Researcher: The target is thioredoxin domain 2 from Prochlorococcus.

Target sequence: MKRLLITLLAFLTFPNVYSSHLNNQRKFIVTSESTKESIELAKYLKNNGVVKYSAYWCPNCLNQSELFGKQAYSELNVVECARDSLDSQTQLCIDKKIKGFPTWEINGRLILGVLSLKELSKLTGFKN

Starting binder sequence: GYTYYVKELPDGQYSVSSPNNASILIPKKLAKKFLKDMKKAGNDPKKIAKVNKKYEKPFQKEYEKYYKQ

Modeller: None of these binders has been made or assayed, so the structures and binding effects are all predictions.

Researcher: True or false: the binder variant with p.Ala22Ile and p.Tyr63Phe is predicted to bind less tightly than the starting design.

Modeller: False; predicted binding is roughly equal, so the starting design remains the incumbent. On the binder's third strand, Ile22 keeps alanine's contact with target Leu112 and its backbone hydrogen bond to target Asn60. Binder position 63, in the second helix, has no steady contact either way. The pose shifts, and among other changes binder Asp11 meets target Asp84 while binder Leu25 loses its backbone bond to target Lys99.

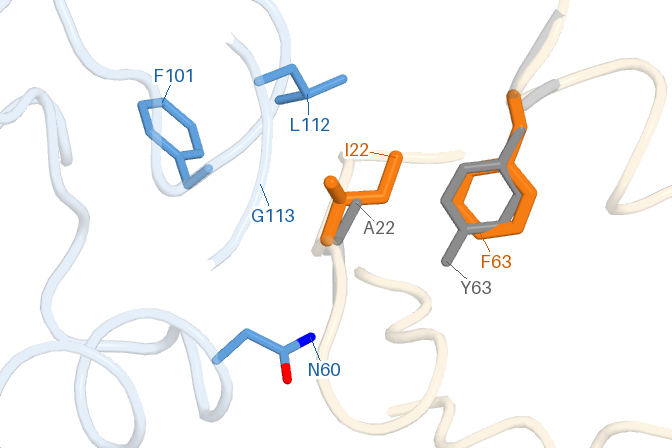
Mutations p.Ala22Ile and p.Tyr63Phe with target Asn60 and Leu112, the old binder overlaid on the new pose; old side chains are gray, new ones orange and target residues blue. Here and below, any dashes link polar atoms that lie close in one sampled model; the text counts only contacts that most of the models share.

Researcher: Statement: p.Asn21Trp with p.Ala22Pro would impair recognition of the target. True?

Modeller: True, predicted recognition is severely impaired, and the binder cannot be placed reliably. In the incumbent, Asn21 lies against target Gly113 and Val114 and pairs with the Val114 backbone. Proline lacks an amide hydrogen and may disrupt the strand, while tryptophan may crowd the site, but their effects cannot be separated.

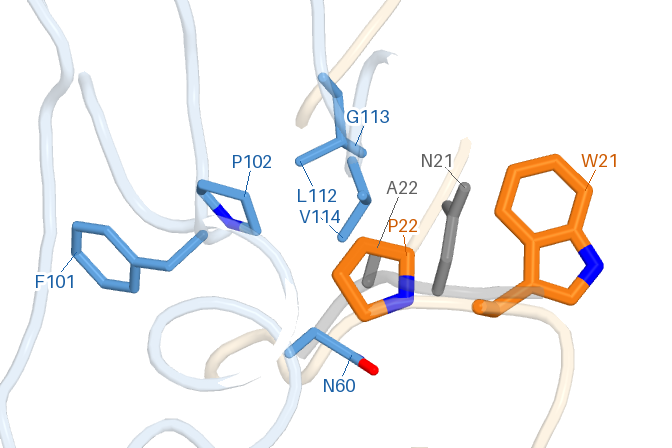
Mutations p.Asn21Trp and p.Ala22Pro on the earlier pose, with target Asn60, Leu112, Gly113 and Val114.

Researcher: Good or bad for binding: p.Leu9Phe with p.Ile24Gln?

Modeller: Very bad, by prediction, with no dependable bound arrangement. Binder Leu9, on the first strand, normally rests against target Trp57, and binder Ile24 against target Gly100. A polar glutamine may cover that glycine poorly, or phenylalanine may be too bulky beside the tryptophan.

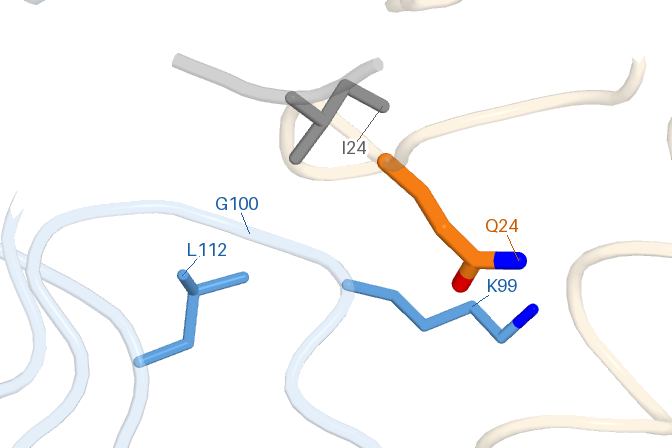
Mutation p.Ile24Gln with target Lys99, Gly100 and Leu112.

Researcher: True or false: the variant with p.Gln13Lys and p.Tyr66Trp binds less tightly than the incumbent.

Modeller: True, it is predicted to bind far less tightly, and its placement is uncertain. Binder Gln13 touches target Arg83, which could repel a lysine. Binder Tyr66, in the second helix, fits against target Lys99, Gly100 and Leu112 and hydrogen bonds to the Lys99 backbone, an arrangement tryptophan may not reproduce. Either mutation could be responsible.

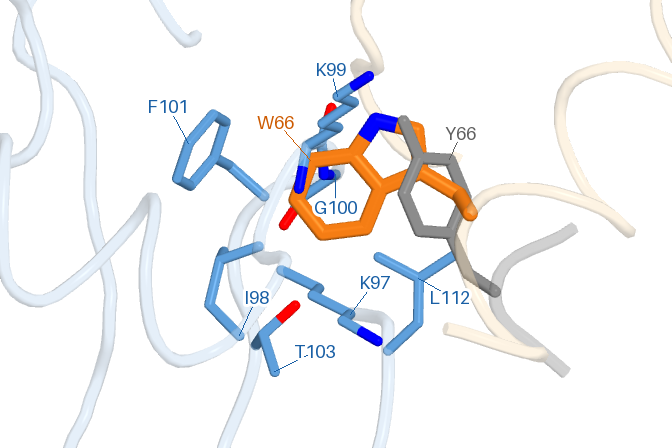
Mutation p.Tyr66Trp on the earlier pose, with target Lys99, Gly100, Thr103 and Leu112.

Researcher: Statement: p.Lys7Trp with p.Gln69Glu would impair recognition. True?

Modeller: True, modelled recognition is impaired, and no trustworthy pose emerges. Binder Lys7 hydrogen bonds to the backbone of target Trp57, whereas the binder's terminal Gln69 only grazes target Lys97 and Leu110. A rigid indole might be unable to make lysine's bond, though the added negative charge could also matter.

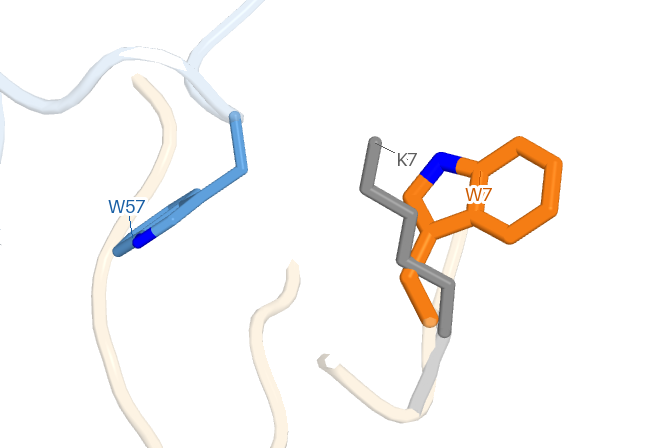
Mutation p.Lys7Trp on the earlier pose, with target Trp57.

Researcher: Good or bad for binding: p.Ser15Ala with p.Leu25Lys?

Modeller: Very bad in the prediction, which leaves the complex unresolved. Binder Ser15 and Leu25 both lie against target Trp57, and Leu25 also pairs with the backbone of target Lys99. Removing a hydroxyl and swapping a hydrophobic side chain for a charged one may together spoil the surface that receives the tryptophan.

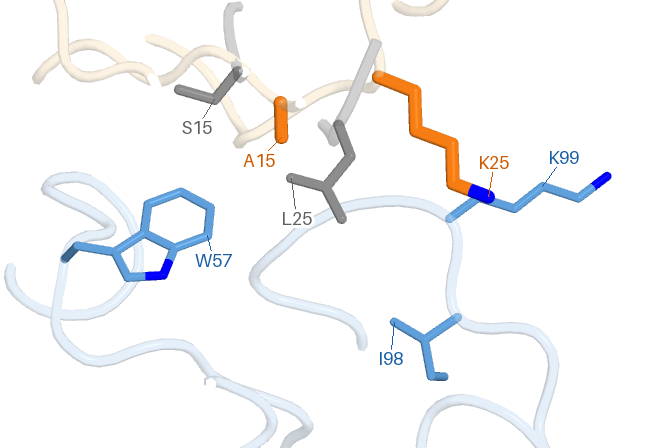
Mutations p.Ser15Ala and p.Leu25Lys with target Trp57, Ile98 and Lys99.

Researcher: True or false: the p.Leu9Ile variant binds less tightly than the incumbent.

Modeller: False; computed binding is roughly equal, so Leu9 stays. Isoleucine keeps the contact with target Trp57, and binder Pro10 now touches that ring too. Either branched hydrophobic side chain seems adequate here.

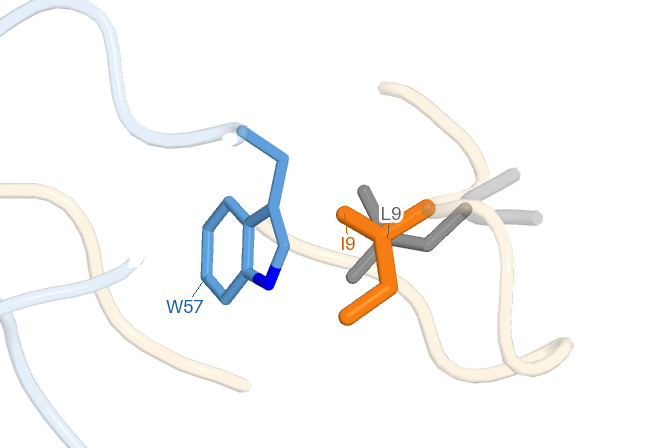
Mutation p.Leu9Ile with target Trp57.

Researcher: Statement: p.Leu25Pro would impair recognition. True?

Modeller: True, recognition is predicted to suffer greatly, with no reliable docking. Proline cannot donate a backbone hydrogen bond and fits strands poorly, so it probably disturbs the pairing with target Lys99. It also offers less side chain to target Trp57 than leucine does.

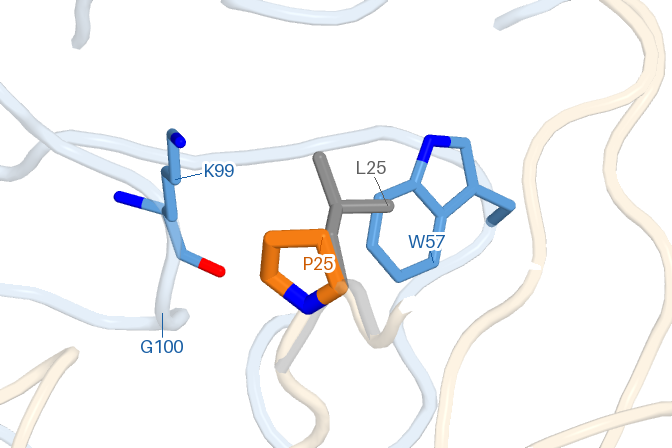
Mutation p.Leu25Pro on the earlier pose, with target Trp57, Lys99 and Gly100.

Researcher: Good or bad for binding: p.Lys7Gln?

Modeller: Neither good nor bad, as modelled, and it is not kept. Glutamine preserves the hydrogen bond to the backbone of target Trp57, suggesting that the positive charge is dispensable. The binder shifts, bringing its Tyr5 against target Pro59, while its Asn21 loses packing with target Gly113 and Val114 and backbone pairing with the latter.

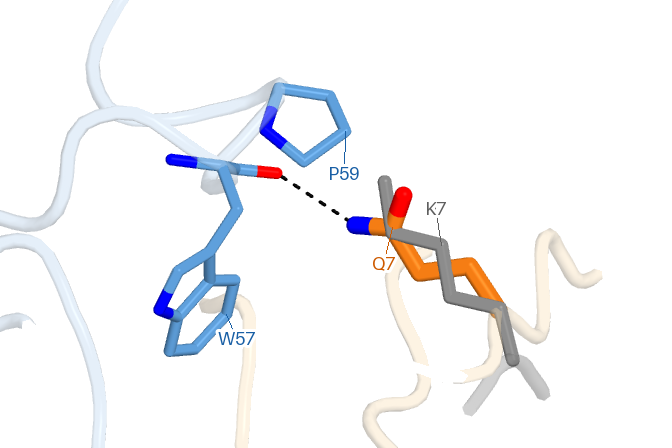
Mutation p.Lys7Gln with target Trp57 and Pro59.

Researcher: True or false: the variant with p.Ile24Asp and p.Leu25Phe binds less tightly than the incumbent.

Modeller: True, expected binding is far weaker, and the new contacts cannot be trusted. Aspartate would put a charge where isoleucine covers target Gly100, which is costly if water is excluded. Phenylalanine may also fit target Trp57 less well than leucine. Neither explanation is isolated.

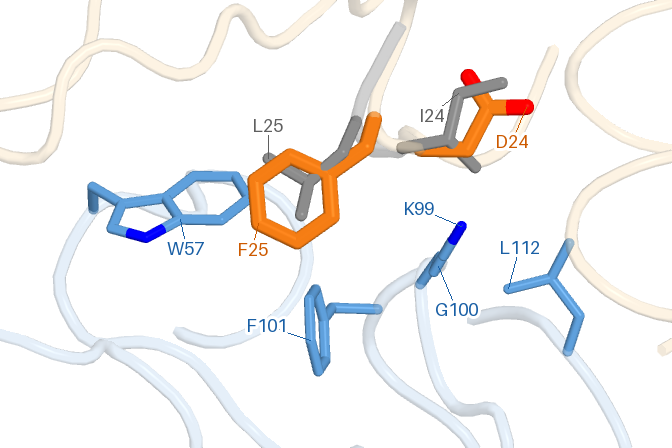
Mutations p.Ile24Asp and p.Leu25Phe on the earlier pose, with target Trp57, Lys99 and Gly100.

Researcher: Statement: p.Asn21Ile would impair recognition. True?

Modeller: Not true; predicted recognition improves, and this variant becomes the incumbent. Ile21 keeps the backbone pairing with target Val114 but gives up asparagine's side-chain bond to it and the packing against target Gly113 and Val114. Instead, the backbones of binder Ile21 and Asn20 bond to target Asn60, and Asn20 also bonds to target Asn63. Isoleucine favors strand geometry, so it may help position this stretch of backbone.

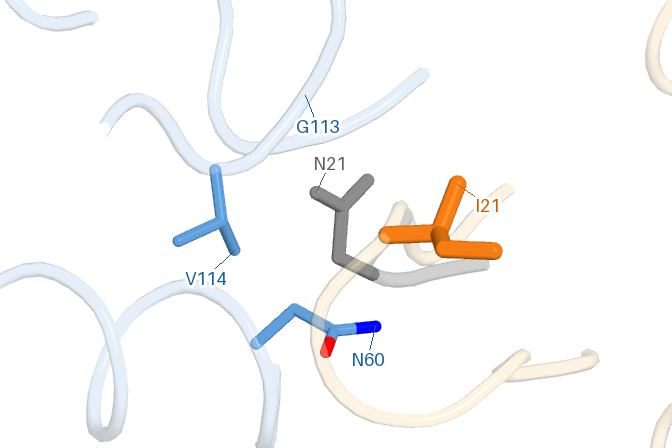
Mutation p.Asn21Ile with target Asn60, Gly113 and Val114.

Researcher: Good or bad for binding: adding p.Gln13Glu?

Modeller: Very bad, by prediction, with no credible placement. Glutamine lies against target Arg83, so glutamate might look attractive. However, binder Asp11 already forms a salt bridge with that arginine and sits near target Asp84. Another acid may overload the patch with negative charge, though the contacts cannot confirm it.

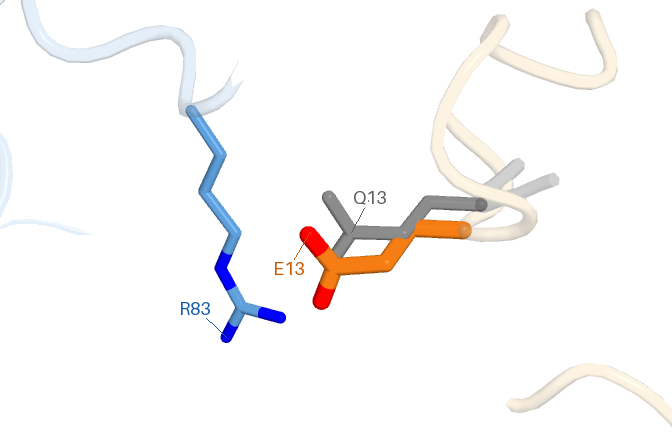
Mutation p.Gln13Glu with target Arg83.

Researcher: True or false: the variant with p.Ala22Val and p.Ile24Val binds less tightly than the incumbent.

Modeller: True, it is computed to bind less tightly. The pose shifts, yet binder Val22 retains the backbone bond to target Asn60 and the contact with target Leu112, and binder Val24 still meets target Gly100. The contacts do not explain the loss.

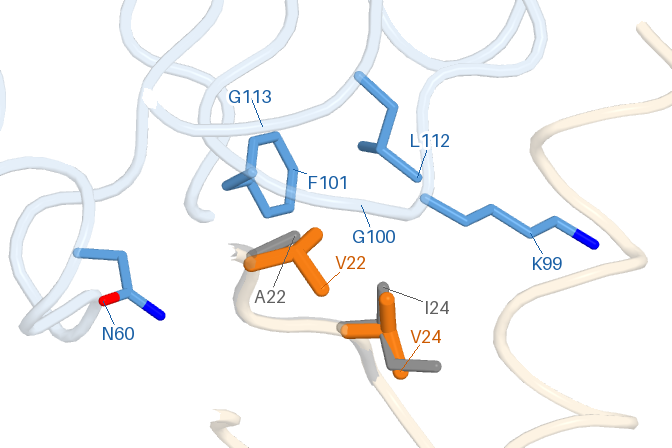
Mutations p.Ala22Val and p.Ile24Val with target Asn60, Gly100 and Leu112, the old binder overlaid on the new pose.

Researcher: Statement: p.Leu25Arg with p.Tyr67Thr would impair recognition. True?

Modeller: True, modelled recognition is greatly impaired, and the bound position is unclear. In the incumbent, Leu25 meets target Trp57, and Tyr67, in the second helix, leans on target Leu112. Arginine brings charge to one hydrophobic contact, while threonine shortens the side chain at the other and suits helices poorly. Both could contribute.

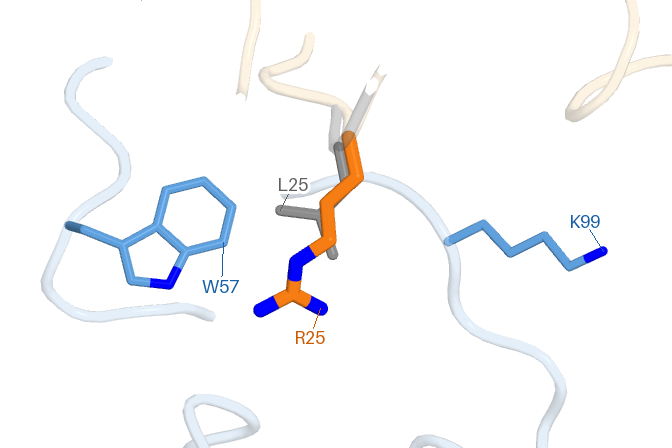
Mutation p.Leu25Arg with target Trp57 and Lys99.

Researcher: Good or bad for binding: p.Val16Ser with p.Ser18His?

Modeller: Good, according to the prediction, and both join Ile21 in the incumbent. They sit on the binder's second strand. Position 16 has no steady target contact before or after, and His18 makes the same backbone bond to target Asn60 as serine. The contacts leave the gain unexplained, and neither mutation can take sole credit.

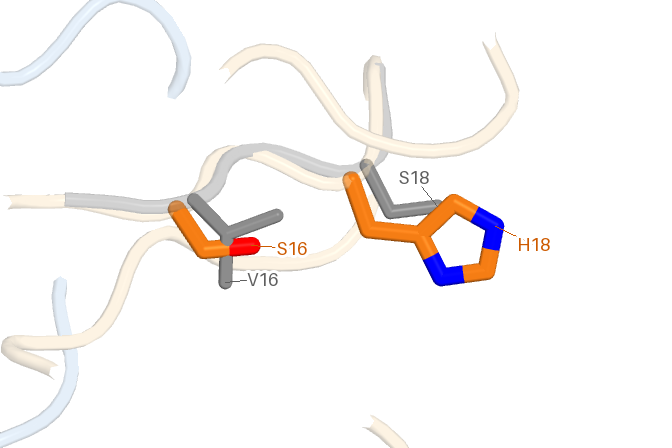
Mutations p.Val16Ser and p.Ser18His, with no target residue near enough to draw.

Researcher: True or false: the p.Ile24Leu variant binds less tightly than the incumbent.

Modeller: False; predicted binding is about equal, and the incumbent stands. Where isoleucine sits against target Gly100, leucine only brushes target Lys99, Gly100 and Leu112. The pose shifts and binder Leu25 reaches target Phe101, perhaps compensating for the looser fit.

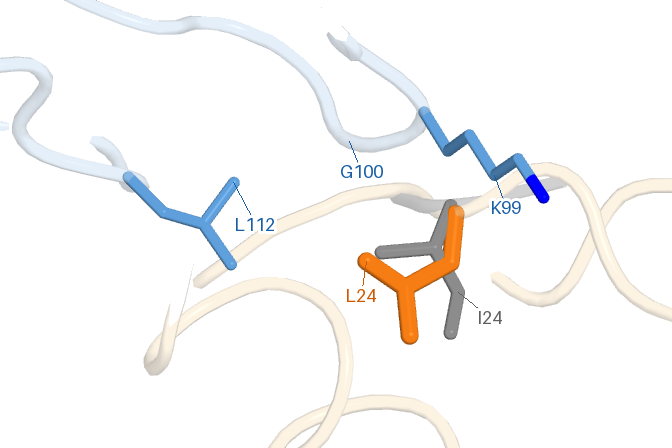
Mutation p.Ile24Leu with target Lys99, Gly100 and Leu112, the old binder overlaid on the new pose.

Researcher: Statement: p.Ile24Leu together with p.Tyr67Leu would impair recognition. True?

Modeller: Not true; recognition is expected to improve, and both are kept. Binder position 24 trades target Gly100 for Lys99, while Leu67 retains tyrosine's contact with target Leu112. Binder Leu25 gains target Phe101, binder Tyr63 reaches target Leu112, and binder Tyr66 hydrogen bonds to target Thr103. Packing is lost between binder Asp11 and target Asp84, and between binder Ser23 and target Cys58. Since p.Ile24Leu alone is neutral, p.Tyr67Leu makes the difference, though it may need Leu24. The smaller side chain possibly lets the helix settle better against the target.

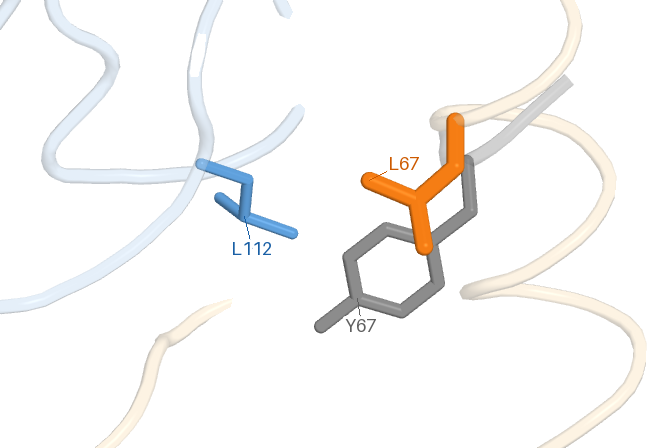
Mutation p.Tyr67Leu with target Leu112.

Researcher: Which design is best overall?

Modeller: The one carrying p.Val16Ser, p.Ser18His, p.Asn21Ile, p.Ile24Leu and p.Tyr67Leu. Its predicted binding is far better than the starting design's, and its interface is modelled with confidence.

Final binder sequence: GYTYYVKELPDGQYSSSHPNIASLLIPKKLAKKFLKDMKKAGNDPKKIAKVNKKYEKPFQKEYEKYLKQ

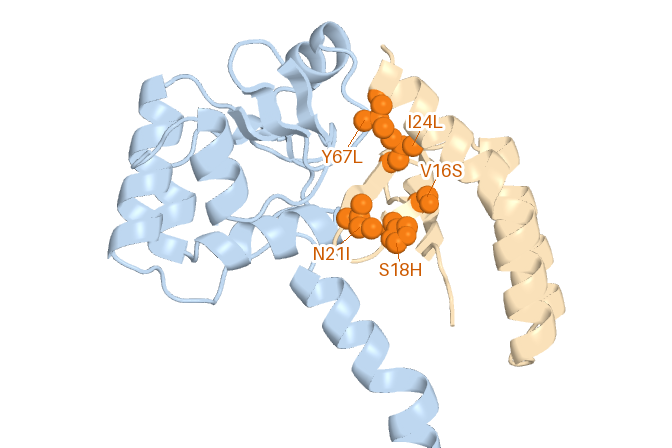
The final complex, with the target pale blue, the binder pale orange and side chains that differ from the start as orange spheres.

Researcher: What does this target want from a binder?

Modeller: The predictions favor a binder strand whose backbone at positions 21, 23 and 25 pairs with target Val114, Phe101 and Lys99, with nearby backbone groups bonding to target Asn60. Along that strand they favor isoleucine at 21, find alanine sufficient at 22, and accept isoleucine or leucine at 24. Serine at binder position 16 and histidine at 18 are favored as a pair.

Around target Trp57, they favor binder Leu25 and Ser15, a branched hydrophobic residue at 9, and a flexible hydrogen-bond donor at 7. Target Leu112 is best covered by binder Tyr63, Tyr66 and Leu67, the last in company with Leu24. Near target Arg83, they favor binder Asp11 with an uncharged Gln13.

On the binder, they argue most directly against proline at 25 and glutamate at 13. Proline at 22, polar residues at 24, charged or aromatic residues at 25, and tryptophan at 7, 21 or 66 also look risky, although that evidence comes only from paired mutations.